# Reading a nanobody interface, mutation by mutation

The target is a TIGR03761 family integrating conjugative element protein from Gammaproteobacteria, possibly a single domain of it: MPGTTLFSDIRITLHTRVAARLWQAHPTGMLLCLALLRRLLRAEEADDPWAAHWLKQLRIRLNLIAHLLKQKNRRLDQAFASLPGAIHTTQVSNPSPTEFILPLALFSPPGSRLLQQLIDYDLLVRRTLLAWHLGLITQAEKRDFIATIPRLMLQVFSFVNRFRTTGVTRADVRANSPLAQMMAHKLGNLPKKMLAEIQRDDR

The starting binder is a 115-residue nanobody (VHH): EVQLVESGGGLVQTGDSLRLSCAASGSVSNIYWAAWFRQAPGKQRELVARVDNNGNIDYADFAKVRFTISRDTAKQTVYLQMSSLRPEDTAVYYCAVIDIEDLYWGQGTQVTVSS

Residues are numbered sequentially along each chain, without an antibody numbering scheme. The target site combines a helical face (Leu31, Leu32, Ala35, Arg38, Arg39, Arg42), strand residues (Asp9 and Glu99 to Pro103), and loops around Phe7 and His26.

Every structure here, and every gain, loss or lack of change, is a computed estimate rather than a measurement. Each round alters the running best, initially the starting binder, and is compared with it.

## CDR3 and the target's strands

In the model, does Asp99Pro tighten or loosen the complex? It loosens it greatly, leaving no reliable placement for the binder, and is dropped. Binder Asp99 only grazes target Pro103, so lost contact explains little. Proline restricts the backbone and may distort CDR3.

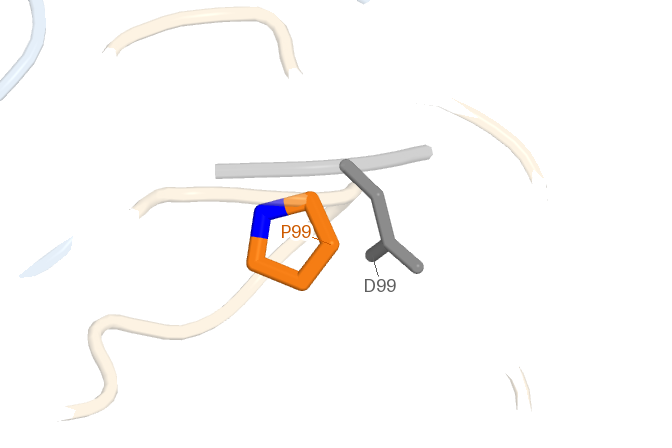
Asp99Pro is overlaid on the earlier pose, with the old side chain gray and the new one orange; target residues, blue in these close-ups, are too distant to appear here. Throughout, dashed lines are the polar contacts of just the one model drawn; the text goes by what most predictions agree on, which may be fewer bonds.

What is the expected effect of Tyr32Thr/Asp58Glu on binding? A large decrease, so the pair is discarded. Binder Tyr32 hydrogen-bonds to target Asp9 and lies against Ile101 and Pro103, while binder Asp58 hydrogen-bonds to target His26. The variant has no dependable pose, perhaps because threonine lacks the ring's reach or glutamate overshoots the histidine.

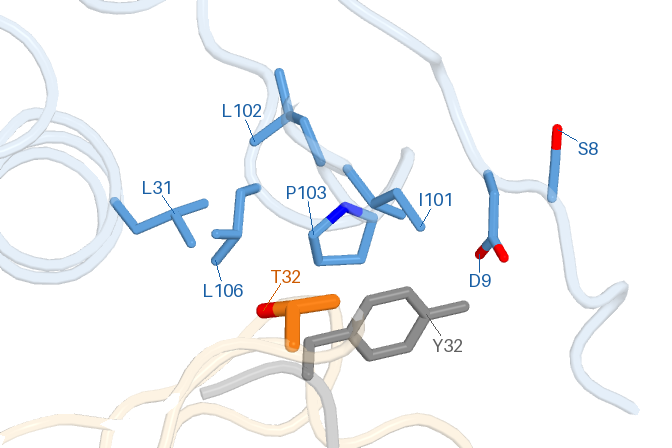
Tyr32Thr is overlaid on the earlier pose near target Asp9, Ile101 and Pro103.

Would Tyr32Leu/Asn54Tyr make the predicted binding worse or better? Far worse, with no settled pose, and it is set aside. Leucine cannot make binder Tyr32's hydrogen bond to target Asp9. Binder Asn54 bonds to the backbone of target Glu99, where a tyrosine may be too bulky.

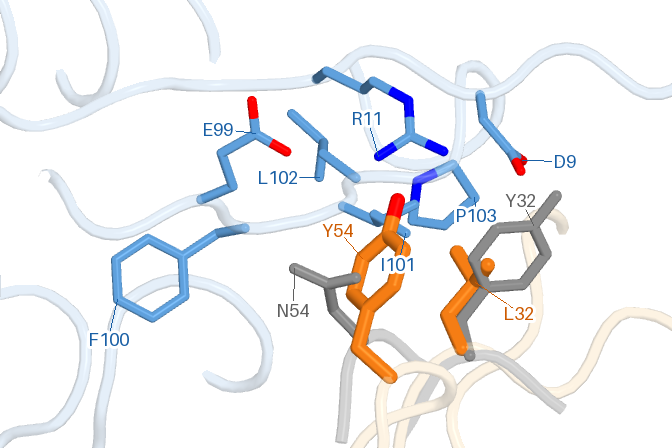
Tyr32Leu/Asn54Tyr is overlaid on the earlier pose beside target Asp9, Glu99 and Ile101.

## CDR2 and its surroundings

Does Asp52Arg/Tyr59Arg strengthen the modelled hold on the target? No, the hold becomes much weaker, and neither mutation is kept. Binder Asp52 and Tyr59 only brush target Phe100 and His26, respectively, so their contacts do not explain why the pose becomes uncertain. The long, positive side chains might disturb CDR2 itself.

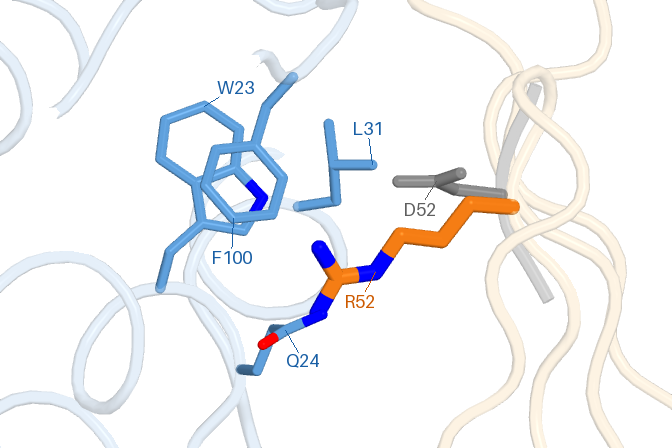
Asp52Arg is overlaid on the earlier pose near target Trp23, Gln24 and Phe100.

What does Asp58Ser/Ile100Gln do to predicted affinity? It reduces it sharply, and the starting binder stays. Serine may be too short for binder Asp58's bond to target His26, and glutamine replaces binder Ile100's nonpolar contact with target Thr5. With no trustworthy pose, neither explanation can be checked.

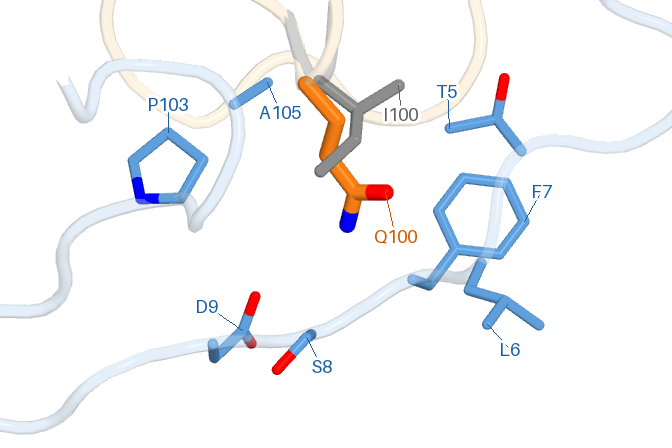
Ile100Gln is overlaid on the earlier pose among target Thr5, Phe7, Ser8 and Pro103.

Is Asn53Ile likely to hurt the interaction? No, it is predicted to help greatly, and it becomes the running best. Binder Asn53 hardly reaches target Ile101, whereas isoleucine rests against it, plausibly burying nonpolar surface that an amide suits poorly. Elsewhere, binder Ile100 gains contact with target Ser8 and binder Glu101 with target Phe7, while binder Asp58 eases away from target His26. This lone mutation earns the credit.

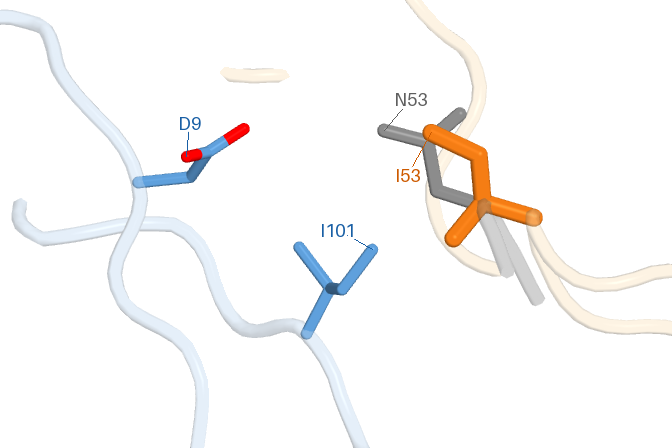
Asn53Ile is shown with target Asp9 and Ile101.

Does Tyr32Lys/Ile53Thr tighten or loosen the computed complex? It loosens it severely, with no convincing pose, so Tyr32 and Ile53 stay. Lysine could in principle pair with target Asp9, but it lacks the flat ring that covers target Ile101 and Pro103. Threonine also offers target Ile101 less nonpolar surface than binder Ile53 does.

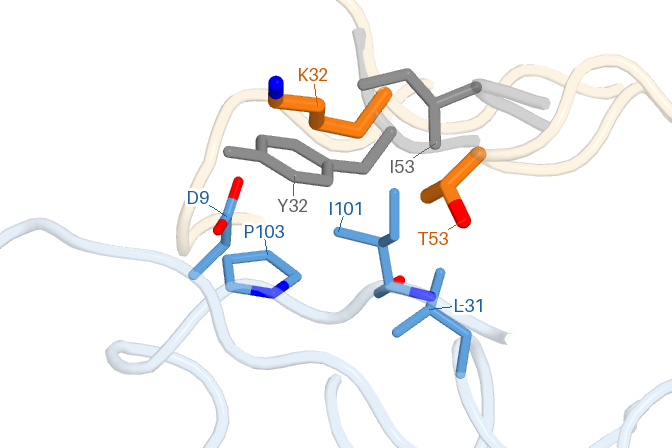
Tyr32Lys/Ile53Thr is overlaid on the earlier pose beside target Asp9, Ile101 and Pro103.

## Charged and polar contacts

How is Tyr32Arg/Glu101Thr expected to affect binding? It should diminish it greatly, and it is not carried forward. The binder again loses the Tyr32 ring, along with the Glu101 side chain that touches target Phe7. Glu101's bond to target Arg38 uses the binder's backbone, which threonine retains, so the ring is the likelier loss. The pose is too uncertain to confirm this.

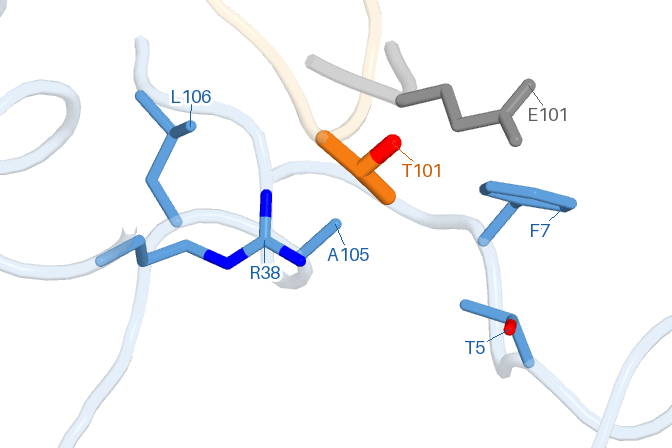
Glu101Thr is overlaid on the earlier pose near target Thr5, Phe7 and Arg38.

Would Asp52Gly/Asp102Glu make a worse or better binder in the model? A much worse one, which cannot be placed reliably and is dropped. Binder Asp102 forms salt bridges with target Arg38 and Arg42, and glutamate keeps the charge but may misplace it. Binder Asp52 only skims target Gln24, though glycine could make CDR2 too flexible.

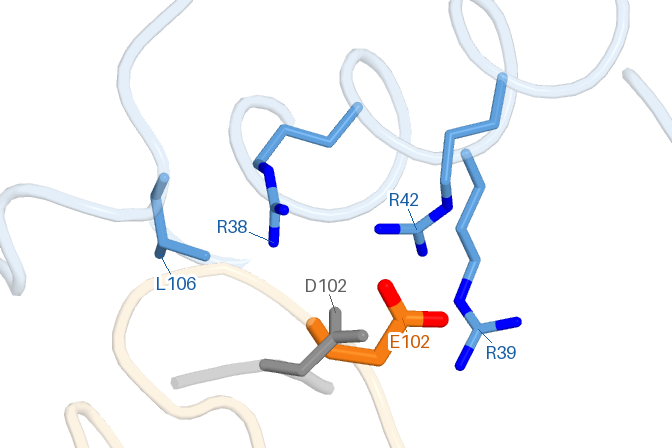
Asp102Glu is overlaid on the earlier pose near target Arg38, Arg39 and Arg42.

Does Asp58Asn strengthen the predicted grip? No, it stays roughly where it was, and Asp58 is retained. In the running best, binder Asp58 makes only glancing contact with target His26, and asparagine is similarly faint against His26 and Gln24. The negative charge appears dispensable here.

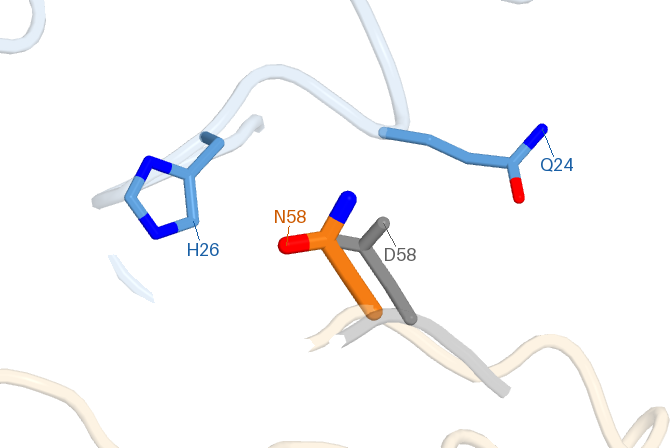
Asp58Asn is shown beside target Gln24 and His26.

## The Phe7 loop and the neighboring helix

What does Tyr32Leu/Ile100Ala do to computed affinity? It lowers it steeply, leaving the pose in doubt and the running best unchanged. Leucine gives up the hydrogen bond to target Asp9, and alanine trims a binder side chain that touches target Phe7, Ser8 and Pro103. Either loss could contribute.

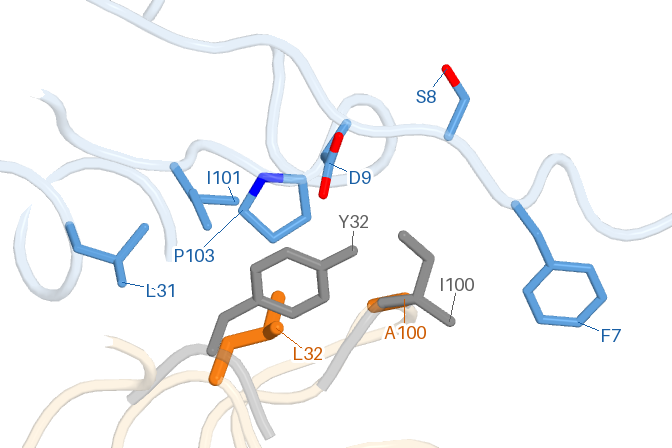
Tyr32Leu/Ile100Ala is shown with target Phe7, Ser8, Asp9 and Pro103.

Is Arg50Lys/Ile98Thr expected to hurt the interaction? Yes, badly, and it is discarded with no clear pose. Binder Arg50 hydrogen-bonds to the backbone of target Gln24 and Ala25, an arrangement that lysine's compact amine may not reproduce. Threonine also puts a hydroxyl where binder Ile98 meets nonpolar target Leu31 and Ala35.

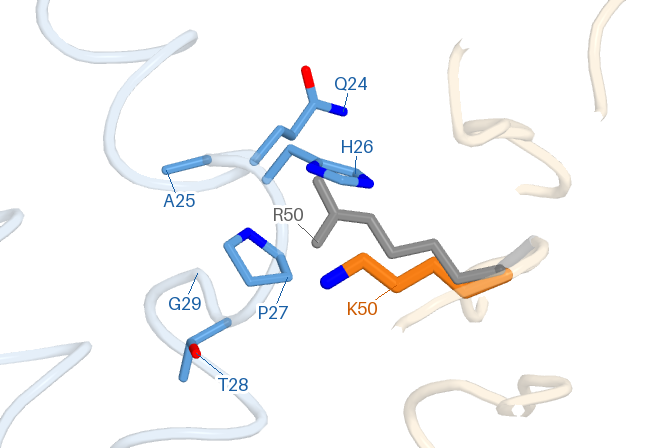
Arg50Lys is overlaid on the earlier pose along the target stretch from Gln24 to Gly29.

In the model, does Asn30Arg/Ile100Thr tighten or loosen the complex? It tightens it greatly, and both mutations join Ile53 in the running best. Binder Asn30 has no steady target contact, but arginine reaches target Asp9 to form a salt bridge. Binder Thr100 keeps the contact with target Phe7 while giving up Ser8 and Pro103.

Binder Tyr32 and Asn54 also gain contact with target Leu102 and Ile101, respectively, and binder Glu101 leaves target Phe7. The salt bridge is an appealing explanation, but neither mutation is tested alone.

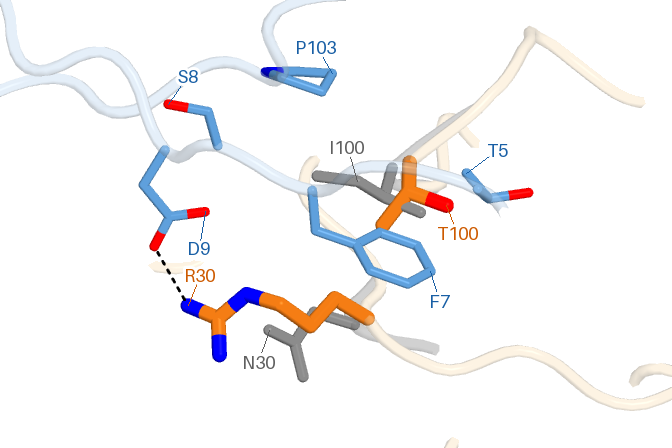
Asn30Arg/Ile100Thr is shown with target Phe7, Ser8, Asp9 and Pro103.

What effect should Thr100Ser/Glu101Phe have on binding? Essentially none is predicted, so the running best stands. Binder Ser100 loses target Phe7 and merely brushes Pro103 and Ala105. Binder Phe101 loses glutamate's hydrogen bond to target Thr5 but keeps the backbone bond to Arg38. These side chains seem fairly tolerant, although opposing effects could cancel.

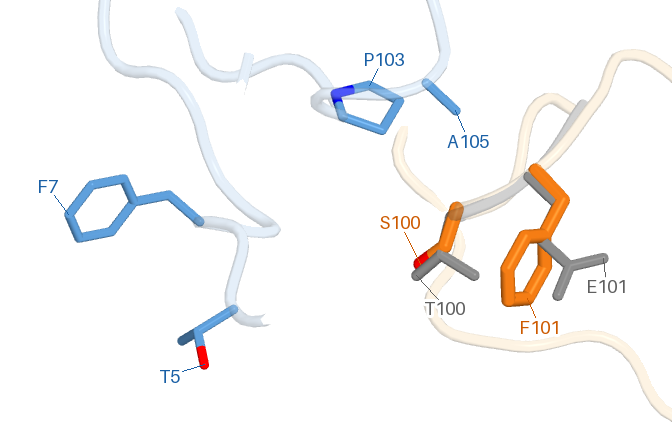
Thr100Ser/Glu101Phe is shown near target Thr5, Phe7, Pro103 and Ala105.

Would Arg50Ile/Leu103Phe leave predicted binding worse or better? Far worse, with no credible pose, and the pair is dropped. Isoleucine cannot replace binder Arg50's hydrogen bonds to the backbone of target Gln24, Ala25 and Thr28. Binder Leu103 fits against target Leu32 and Ala35, where a rigid ring may crowd the helix.

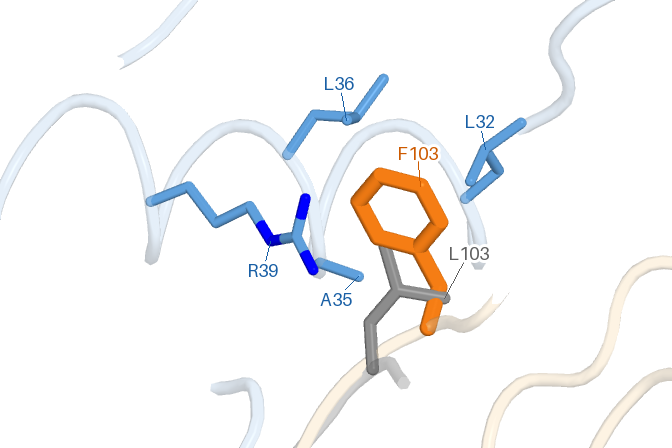
Leu103Phe is shown against target Leu32, Ala35, Leu36 and Arg39.

## CDR1 and its partner loops

Does Ser29Phe/Ile98Phe strengthen the computed hold? No, it weakens it drastically, and neither mutation stays. Binder Ser29 has no lasting target contact, while binder Ile98 nestles among target Leu31, Ala35 and Leu106. The variant's placement is unresolved, but a ring may overfill that hollow.

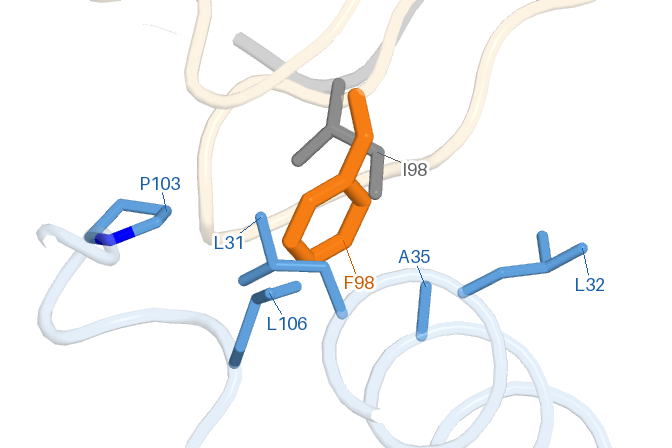
Ile98Phe is overlaid on the earlier pose among target Leu31, Ala35 and Leu106.

What does Tyr32Phe/Ile98Leu do to modelled affinity? It reduces it greatly, leaving no firm pose, and is set aside. Phenylalanine keeps binder Tyr32's ring but lacks the hydroxyl that bonds to target Asp9. Leucine matches binder Ile98 in size but branches differently against target Leu31, Ala35 and Leu106. At least one of these subtle differences seems to matter.

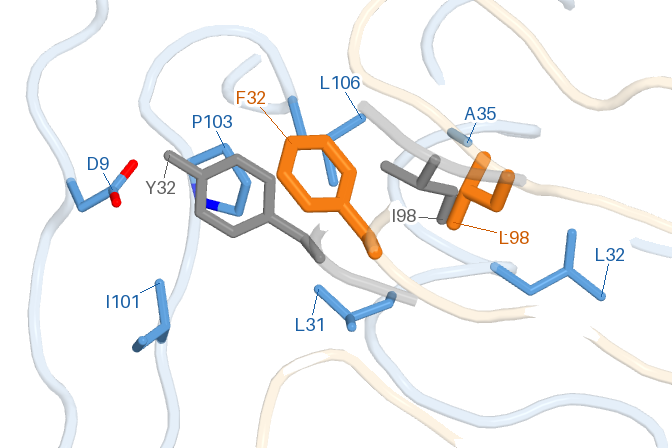
Tyr32Phe/Ile98Leu is shown with target Asp9, Leu31, Ala35 and Leu106.

Is Ser29Asn/Asn54Gln likely to hurt the interaction? No, it is predicted to help, and both mutations are kept. Binder position 29 makes no steady target contact before or after. Binder Gln54 preserves asparagine's bond to the backbone of target Glu99 and its contact with Ile101, then adds a bond to the Ile101 backbone and contact with Phe100. Binder Arg50 loses some contact with target Gln24. Glutamine's extra reach plausibly explains the gain, though it is not isolated.

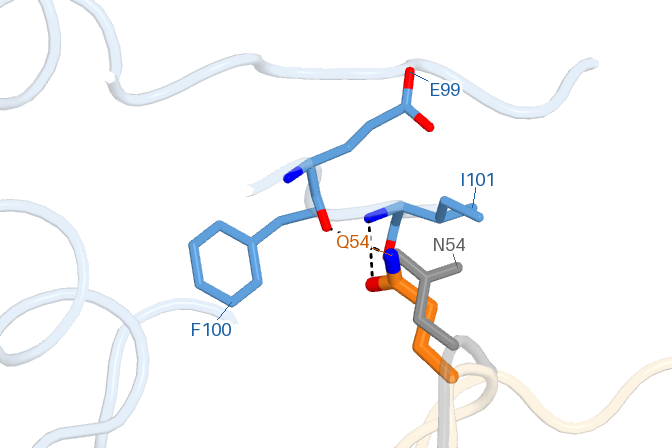
Asn54Gln is shown beside target Glu99, Phe100 and Ile101.

## What the target wants from a binder

The best design overall carries Ser29Asn/Asn30Arg/Asn53Ile/Asn54Gln/Ile100Thr. It is predicted to bind far better than the starting binder, with a confidently modelled interface.

Its sequence is: EVQLVESGGGLVQTGDSLRLSCAASGSVNRIYWAAWFRQAPGKQRELVARVDIQGNIDYADFAKVRFTISRDTAKQTVYLQMSSLRPEDTAVYYCAVIDTEDLYWGQGTQVTVSS

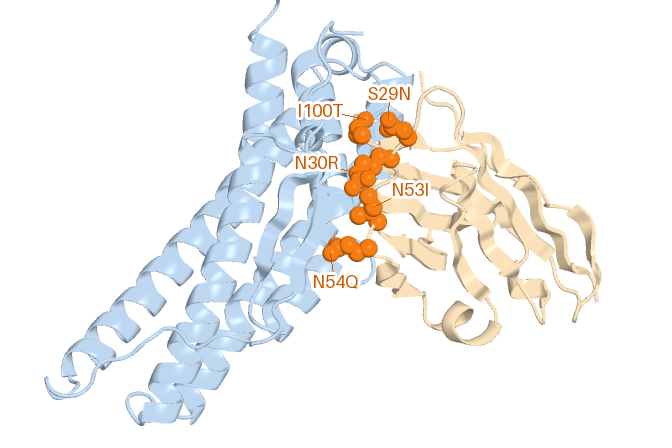
The whole final complex shows the target in pale blue, the binder in pale orange, and side chains that differ from the start as orange spheres.

Along the target's strands, the predictions favor nonpolar cover with well-placed polar groups. Binder Ile53, the only gain traced to a single mutation, covers target Ile101, and binder Gln54 bonds to the strand backbone. Target Asp9 takes a salt bridge from binder Arg30 and a hydrogen bond from binder Tyr32, whose ring lies against target Ile101 to Pro103.

On the helical face, they favor hydrophobic binder Trp33, Ile98 and Leu103 around target Leu31, Leu32 and Ala35, with acidic binder Asp102 facing target Arg38 and Arg42. Binder Arg50 supplies hydrogen bonds to the target backbone between Gln24 and Thr28. Binder positions 58, 100 and 101 accept at least some substitutions.

The predictions argue against proline at binder position 99 and against replacing Tyr32, Arg50 or Ile98, even with close relatives. Every variant altering one of those three fares far worse, but each carries a second mutation, so their individual importance remains an inference.